Mutating an antibody Fv against ferrous iron transport protein A

Target, ferrous iron transport protein A from Comamonadaceae: MRIHPEPLTTPSAAESSLSDLDVGVVGVVTRLQMPDAAAERGRVARLLELGFLPGETVRVLARGPAGGEPLAVRVGDATFALRSHEAQHVRVARLGDIHR

Starting Fv: VH: DVQLQESGPSLVKPSQTLSLTCSVTGDTINHPSWSWIRKFPGNRLEYMGYVGLYGRTSYNPSLKSRISITRDTSKNQYYLDLNSVTTEDTATYYCANVNLEYWGQGTLVTVSA VL: DIVLTQSPATLSVTPGNSVSLSCRASQSVGFILHWYQQKSHESPRLLIKFTSQSVSGIPSRFSGSGSGTDFTLSINSVETEDFGMYFCQQDLNRPRTFGGGTKLEIK

Backbone model:
């Protein structure tokens, strides 16, 4: 039996940037933030193709040694090395806050 | 702080479906996604795939047409079905969390006529 | 698929000596490379994550280094309990893949 989560459209959970999520904390993608610059929009489309979809679980697994970059980010069972400016386009809510 | 235990038959005939269960206890809130891995004779490890909190799956392309991973969250159980097995599917099968930090003890499945 | 090539395939060592195990990736995996130990009749045990990060409960004699395509697991002053198989695992590109392993055995 599959379990379908509660809708993420409810504004009761605090939303933050994936780049601000503490290492190991499980979040759920709420949306992708479209960048102001048109040249950056292709990067957001790429994040969707990589699996950063609303409703998907996500977690920062590690931060790089120099300046905290790149971030090792898990979405589903895939891991990506993202820079902070890439990760900031992924908006998340903490899984614990969603179930409060 | 999770404990995992694989269960299922140890012998499966060719062309049948291999079906295994992973039972999980402990801190399941912080570990919402689960994976299956197998180790062949000769020590080759293969990641098979995963099932996520909301039922999303991802499978190794080498297995995509034959594999199904499902979950029953009410029982904290996660299932592997591998269809149309051959003797080449003889392996020790492990379940683990998605980060591959916590592993079950493994169960040997022999595919033999 | 990213192929991880571990060398040597077998490494014989006298307890008390130090060793280094090599893992070479067919293309860059950045720093997203992990090391596992597997002793006979046990499941794999995570030793080092993300190239060089320690794992709780793992003796400090285990350390990791490298980047990109070349990675090393170092064991300072090998103990008899360390004999067994060692695997590297890359976690950057799908499918996630493991190296072929290095067997550490008593000399």
């Amino acid at each position: 039996m599959r379990i379908h989560p509660e809708p993420l459209t409810t504004p009761s959970a605090a939303e933050s940037s994936l780049s601000d999520l503490d290492v190991g904390v499980v979040g759920v993608v709420t949306r992708l933030q479209m960048p102001d610059a048109a040249a950056e929009r292709g990067r957001v489309a790429r994040l969707l193709e990589l699996g950063f979809l609303p409703g998907e679980t996500v977690r920062v697994l590690a931060r790089g040694p120099a300046g905290g970059e790149p971030l090792a980010v898990r979405v589903g069972d895939a891991t990506f090395a993202l820079r902070s400016h890439e990760a900031q386009h992924v908006r998340v809510a903490r899984l614990g806050d969603i179930h409060r | 702080d999770v404990q995992l235990q694989e269960s299922g038959p140890s012998l499966v005939k060719p062309s049948q479906t291999l079906s295994l269960t992973c039972s999980v206890t402990g801190d399941t809130i912080n570990h919402p996604s689960w994976s299956w891995i197998r180790k062949f004779p000769g020590n080759r490890l293969e990641y098979m795939g995963y099932v996520g909190l909301y039922g999303r799956t991802s499978y190794n392309p080498s297995l995509k047409s034959r594999i199904s991973i499902t979950r029953d969250t009410s029982k904290n159980q996660y299932y592997l079905d591998l269809n149309s097995v051959t003797t080449e599917d003889t392996a020790t099968y492990y379940c683990a969390n998605v980060n591959l930090e916590y592993w079950g003890q493994g169960t040997l499945v022999t595919v033999s006529a | 698929d990213i192929v991880l090539t571990q060398s040597p395939a077998t490494l014989s060592v006298t307890p008390g000596n130090s060793v280094s195990l090599s893992c070479r990736a067919s293309q860059s995996v950045g720093f997203i490379l992990h090391w596992y130990q597997q002793k006979s009749h046990e499941s794999p045990r995570l030793l080092i994550k993300f190239t060089s990060q320690s794992v709780s409960g793992i003796p400090s004699r285990f350390s990791g280094s490298g980047s990109g395509t070349d990675f090393t697991l170092s064991i300072n002053s090998v103990e008899t309990e360390d004999f067994g198989m060692y695997f590297c695992q890359q976690d950057l590109n799908r499918p996630r893949t493991f190296g072929g392993g290095t067997k550490l055995e008593i000399k």

The site spans strands carrying Arg59, Ala62, Ala72, Arg74 and Thr79, and loops carrying Pro5, Gly64, Pro65, Pro70, Gly76 and Asp77. Target residues have no prefix; H: and L: mark the binder's heavy and light chains, each numbered sequentially. All structures and outcomes here are computed, not measured. Each round mutates the template, the best design so far, and is compared with it.

Problem 1. H:Tyr50 in CDR-H2 packs against Gly76 and Asp77. L:Asp91 in CDR-L3 has a salt bridge to Arg74 and a backbone hydrogen bond with Thr79. What does H:Tyr50Arg/L:Asp91Glu do?

Solution. The modelled interface deteriorates sharply, so the template stays. No reliable pose emerges, and neither mutation can be blamed separately.

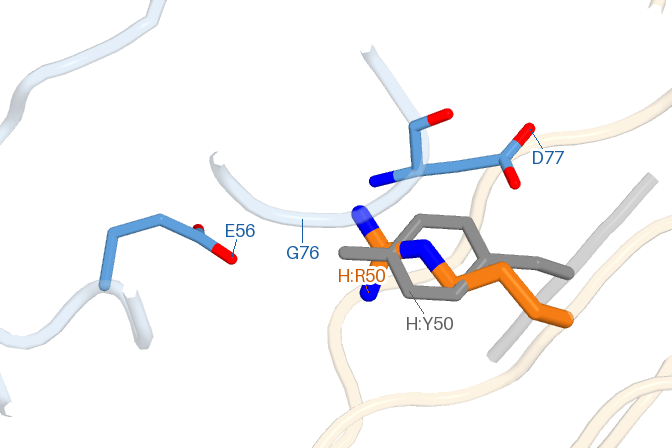
H:Tyr50Arg near Glu56, Gly76 and Asp77, with the old side chain gray, the new one orange and target residues blue. Only one of the repeated predictions is pictured each time, with dashes for its possible hydrogen bonds; the text counts only contacts that most of the models share.

Problem 2. H:Tyr50 rests on Gly76 and Asp77, while H:Gly55, also in CDR-H2, has no steady contact. How does H:Tyr50Phe/H:Gly55Ser fare?

Solution. The pair is dropped after a large deterioration, again without a dependable pose. The missing hydroxyl could matter, as could losing glycine's backbone freedom.

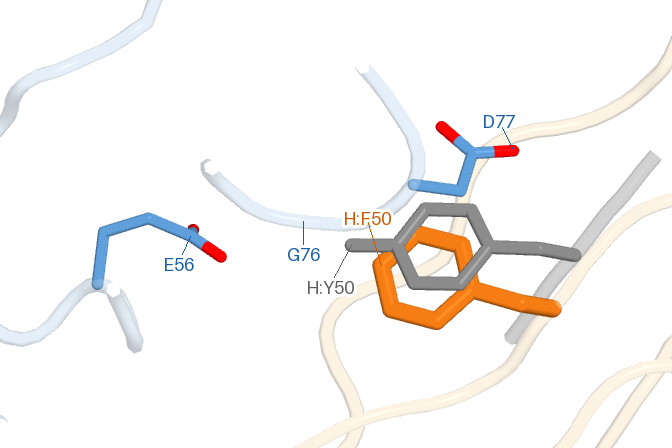
H:Tyr50Phe near Glu56, Gly76 and Asp77.

Problem 3. H:Asn99 in CDR-H3 hydrogen-bonds to Arg74, and L:Phe31 in CDR-L1 packs on Pro70 and Ala72. What follows from H:Asn99Asp/L:Phe31Tyr?

Solution. The modelled interface improves, giving a new template. H:Asp99 forms salt bridges with Arg59 and Arg74. L:Tyr31 packs more widely and hydrogen-bonds to the backbone of Ala62, Gly64, Pro70 and Ala72. Either gain may outweigh the lost contacts of H:Asn30 with Arg59 and H:Tyr54 with Gly55.

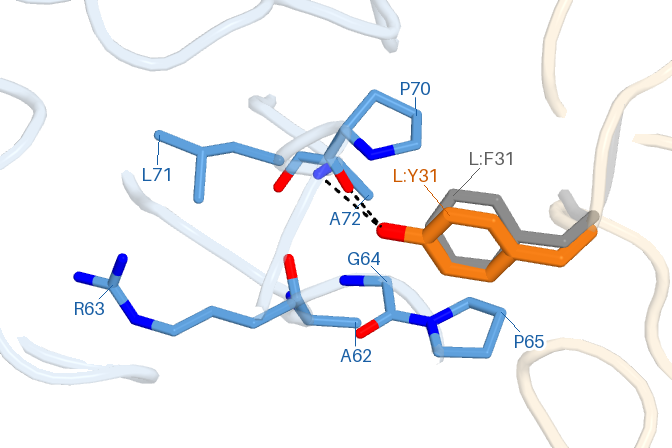
L:Phe31Tyr among Ala62, Gly64, Pro65, Pro70 and Ala72.

Problem 4. L:Gly30 in CDR-L1 makes no lasting contact. What is the effect of L:Gly30Ile?

Solution. This improves the modelled interface and is carried forward. Isoleucine only grazes Pro70 and Ala81, perhaps adding a little nonpolar cover or stiffening the loop.

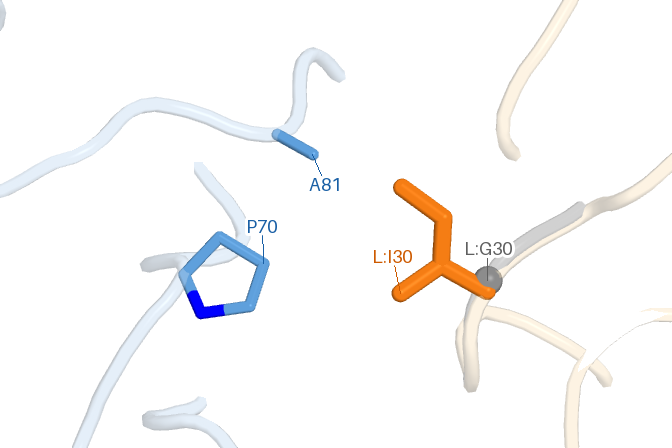
L:Gly30Ile beside Pro70 and Ala81.

Problem 5. L:Ile30 brushes Pro70 and Ala81, and L:Asp91 engages Arg74 and Thr79. What happens with L:Ile30Val/L:Asp91Glu?

Solution. The modelled interface is essentially unchanged, and the template stands. Valine packs on Pro70, while glutamate keeps the Arg74 salt bridge and packs on Thr79. The longer acid seems tolerable here, casting suspicion on H:Tyr50Arg in round 1.

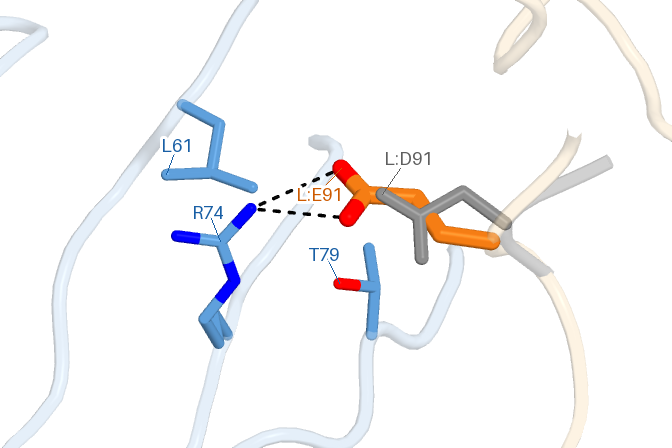
L:Asp91Glu near Leu61, Arg74 and Thr79.

Problem 6. H:Pro32 in CDR-H1 has no steady contact in this template. How does H:Pro32Asn compare?

Solution. An improvement in the modelled interface makes this the template. Asparagine has no steady contact either. Elsewhere, H:Arg56 gains packing on Glu56 and H:Ser58 loses its hydrogen bond to Asp77. These contacts do not clearly explain the gain.

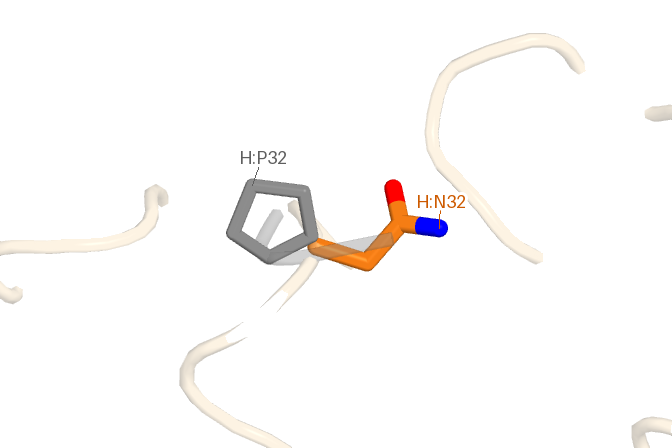
H:Pro32Asn, with no target residue close enough to draw.

Problem 7. H:Asp99 pairs with Arg59 and Arg74. What does H:Asp99Lys bring?

Solution. The modelled interface deteriorates greatly, and aspartate stays. Lysine loses both salt bridges and places a positive charge near Arg59. The likely cost far exceeds any benefit from H:Ser58 regaining its bond to Asp77.

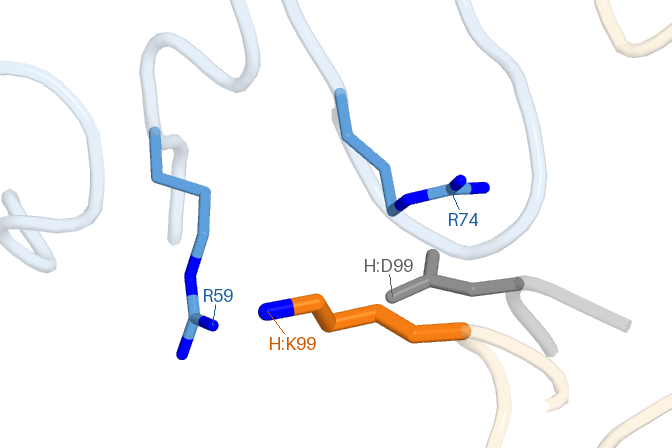
H:Asp99Lys near Arg59 and Arg74.

Problem 8. H:Asp99 bridges the arginines, and L:Tyr31 both packs and hydrogen-bonds along the stretch from Ala62 to Ala72. What comes of H:Asp99Ser/L:Tyr31Phe?

Solution. A steep deterioration rules the pair out. Serine scarcely reaches Arg74, and phenylalanine keeps most of the packing but none of the hydrogen bonds. Both losses may contribute.

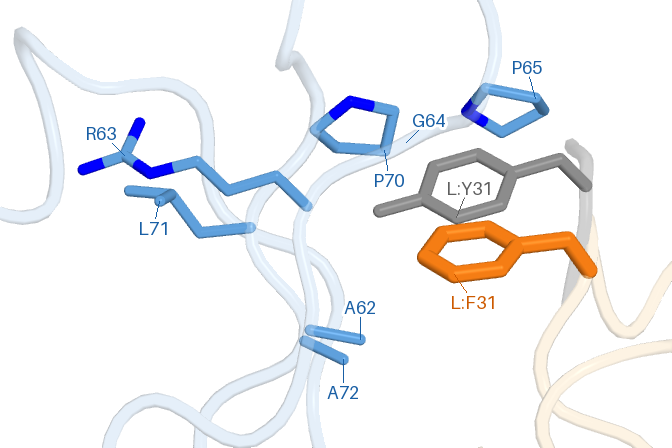
L:Tyr31Phe among Ala62, Gly64, Pro65, Pro70 and Ala72.

Problem 9. H:Tyr50 lies against Gly76 and Asp77. What does H:Tyr50Arg do alone?

Solution. The modelled interface deteriorates markedly, so tyrosine remains. Arginine packs on Asp77 and hydrogen-bonds to its backbone, but forms no salt bridge and leaves Gly76. Framework residue H:Tyr47 loses its hold on Asp77, and H:Arg56 its packing on Glu56. Tyrosine's ring probably fits this turn better.

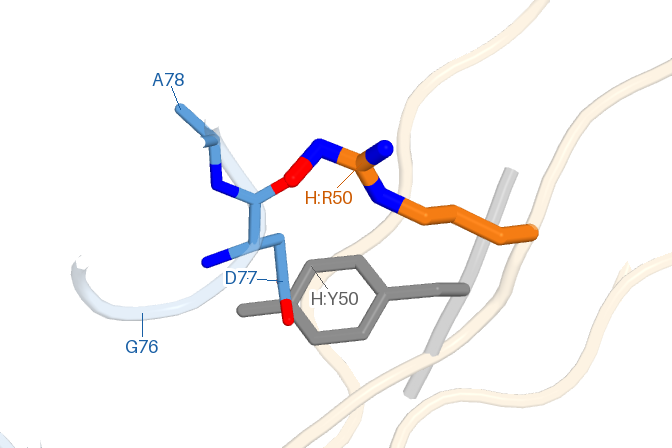
H:Tyr50Arg beside Gly76, Asp77 and Ala78.

Problem 10. H:Asp99 has salt bridges to Arg59 and Arg74. How does the reversion H:Asp99Asn fare?

Solution. The deterioration is large, and the template is kept. Asparagine offers only a hydrogen bond to Arg74. Because the two side chains are so similar in shape, negative charge is probably what counts.

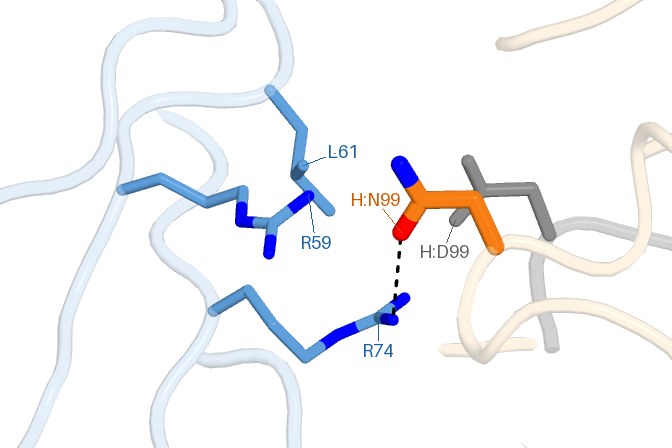
H:Asp99Asn near Arg59, Leu61 and Arg74.

Problem 11. H:Tyr50 covers Gly76 and Asp77, while L:Gln53 in CDR-L2 just reaches Ala62. What results from H:Tyr50His/L:Gln53Leu?

Solution. Both are discarded, as the modelled interface deteriorates badly. Leucine touches Ala62 just as lightly. Histidine hydrogen-bonds to Asp77, but Gly76 packing and the H:Tyr47 contacts with Asp77 disappear. The resemblance to round 9 suggests that H:Tyr50His is responsible.

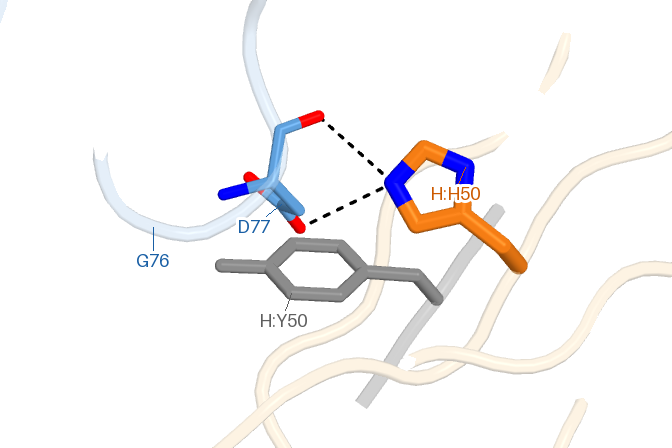
H:Tyr50His beside Gly76 and Asp77.

Problem 12. H:Tyr54 in CDR-H2 skims Gly55 and Thr57, and L:Arg96 in CDR-L3 sits near the like-charged Arg74. What does H:Tyr54Val/L:Arg96Gln do?

Solution. The modelled interface deteriorates, leaving the template in place. Glutamine removes the like-charge pairing and hydrogen-bonds to the Asp77 backbone, while valine has no steady contact. Losing the ring may outweigh those gains, but neither mutation is isolated.

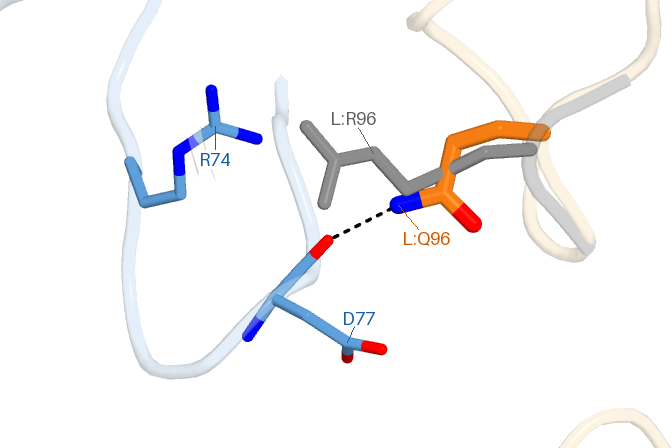
L:Arg96Gln near Arg74 and Asp77.

Problem 13. H:Tyr54 lightly touches Gly55 and Thr57, while L:Tyr31 hydrogen-bonds to the backbone of Ala62, Gly64, Pro70 and Ala72. What about H:Tyr54Phe/L:Tyr31Phe?

Solution. This pair also causes a deterioration and is not kept. H:Phe54 packs on Thr57. L:Phe31 preserves the packing but loses the hydrogen bonds, which is the likelier cause.

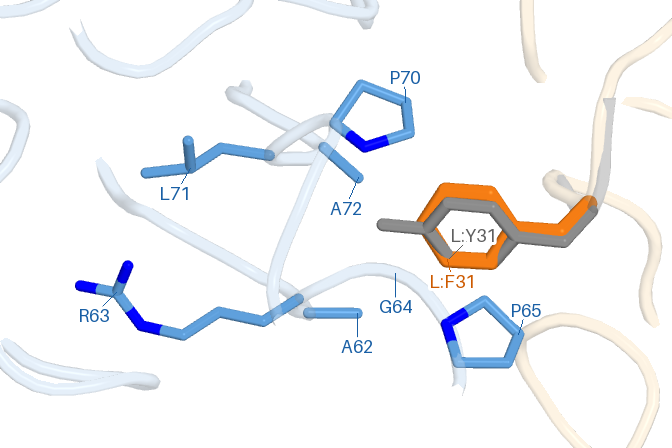
L:Tyr31Phe near Ala62, Arg63, Gly64, Pro65 and Pro70.

Problem 14. L:Asp91 holds Arg74 by a salt bridge and Thr79 by a backbone hydrogen bond. What is the outcome of L:Asp91Ala?

Solution. The modelled interface deteriorates severely, so aspartate is retained. Alanine merely grazes Thr79, and H:Tyr47 and H:Arg56 lose packing. Since glutamate was tolerated in round 5, an acid facing Arg74 appears to be the requirement.

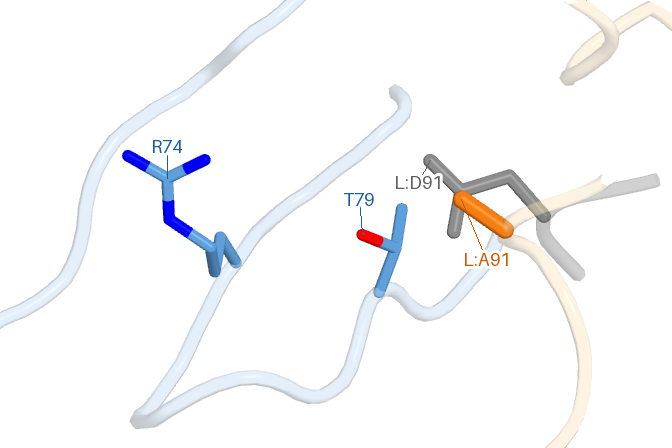
L:Asp91Ala near Arg74 and Thr79.

Problem 15. Neither H:Ser33 in CDR-H1 nor L:Asn93 in CDR-L3 touches the target steadily. How does H:Ser33Asn/L:Asn93Val compare?

Solution. The modelled interface improves, and both mutations join the template. H:Asn33 packs on Gly76, L:Val93 has no steady contact, and H:Arg56 loses its packing on Glu56. Extra cover over Gly76 may help, though an indirect effect of valine cannot be excluded.

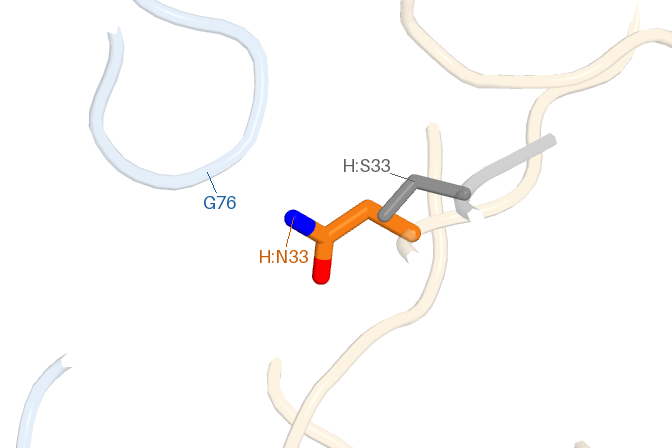
H:Ser33Asn beside Gly76.

Problem 16. H:Tyr54 now packs on Pro5. L:Arg94 in CDR-L3 has a salt bridge to Asp77 and packs on Ala78. What follows from H:Tyr54Phe/L:Arg94Thr?

Solution. The modelled interface holds about level, and the template stays. Phenylalanine packs on Ile3, His4 and Pro5, while threonine loses the salt bridge and only brushes Ala78. Either the effects offset each other or both are small.

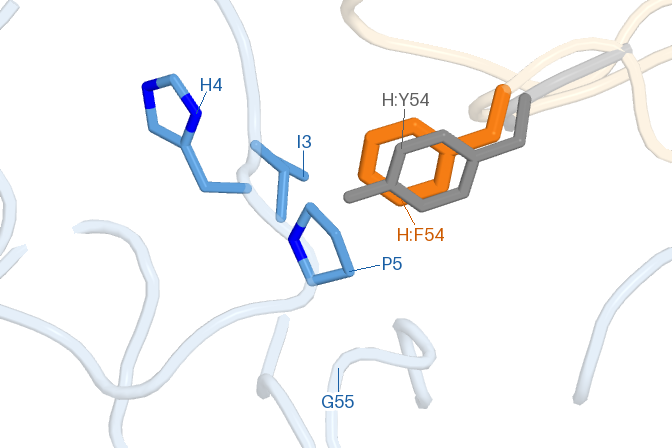
H:Tyr54Phe near Ile3, His4, Pro5 and Gly55.

Problem 17. H:Tyr50 packs on Gly76 and Asp77, and L:Ile32 in CDR-L1 on Ala72 and Thr79. What happens with H:Tyr50Glu/L:Ile32Thr?

Solution. The pair is rejected after a large deterioration, with no trustworthy pose. Glutamate would replace a ring with an acid beside Asp77, and threonine would offer less nonpolar surface. Either could be costly.

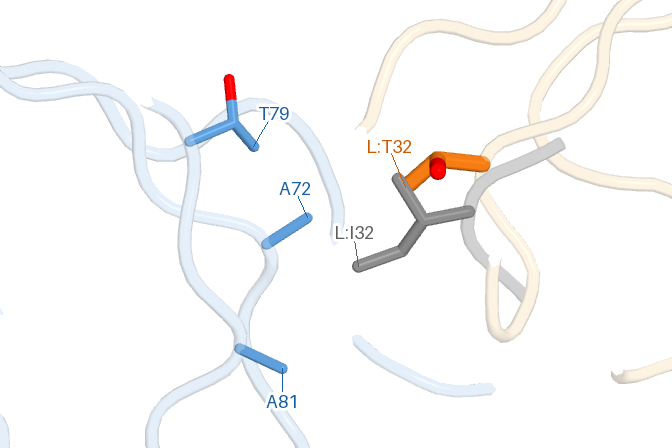
L:Ile32Thr near Ala72, Thr79 and Ala81.

Problem 18. H:Tyr54 rests on Pro5. What does H:Tyr54His do?

Solution. There is no appreciable change in the modelled interface, so tyrosine stays. Histidine trades the packing for a hydrogen bond to Glu6, suggesting that this position accepts different rings.

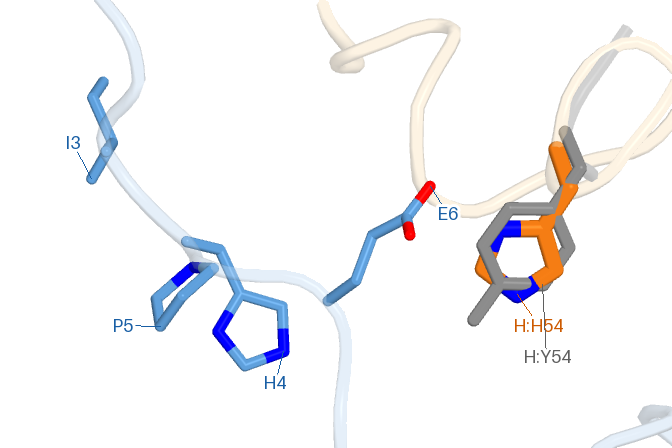
H:Tyr54His near Ile3, His4, Pro5 and Glu6.

The best design is the template from round 15: VH: DVQLQESGPSLVKPSQTLSLTCSVTGDTINHNNWSWIRKFPGNRLEYMGYVGLYGRTSYNPSLKSRISITRDTSKNQYYLDLNSVTTEDTATYYCANVDLEYWGQGTLVTVSA VL: DIVLTQSPATLSVTPGNSVSLSCRASQSVIYILHWYQQKSHESPRLLIKFTSQSVSGIPSRFSGSGSGTDFTLSINSVETEDFGMYFCQQDLVRPRTFGGGTKLEIK

It carries H:Pro32Asn/H:Ser33Asn/H:Asn99Asp and L:Gly30Ile/L:Phe31Tyr/L:Asn93Val. Its modelled interface is confidently predicted and greatly improved over the start.

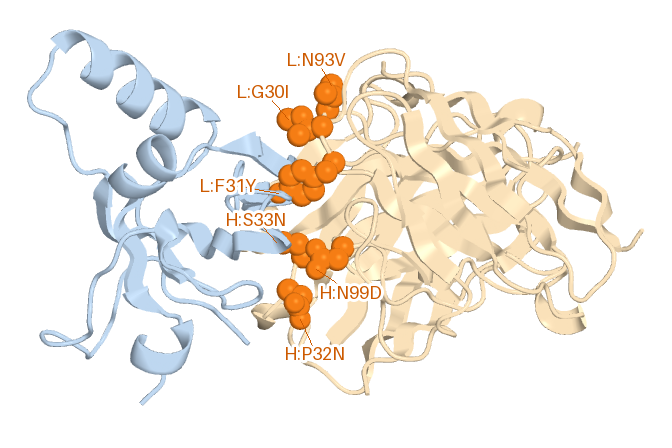
The final complex, with the target pale blue, the binder pale orange and side chains that differ from the start as orange spheres.

The predictions favor two acids facing the target's arginines: aspartate at H:99 for Arg59 and Arg74, and aspartate or perhaps glutamate at L:91 for Arg74. They favor tyrosine at H:50, covering Gly76 and Asp77 alongside H:Tyr47, and probably at L:31, where the hydroxyl can reach exposed target backbone. Branched nonpolar residues suit L:30 beside Pro70. L:Ile32 and L:Phe50 also pack around Ala72, though neither was tested alone. The gains that came with asparagine at H:32 and H:33 are less well explained, and H:54 accepts several rings.

The predictions argue against neutralizing either acid, placing a positive charge at H:99, or removing the L:Tyr31 hydroxyl. They also argue against replacing H:Tyr50, since every design that did so deteriorated greatly, even when it gained hydrogen bonds.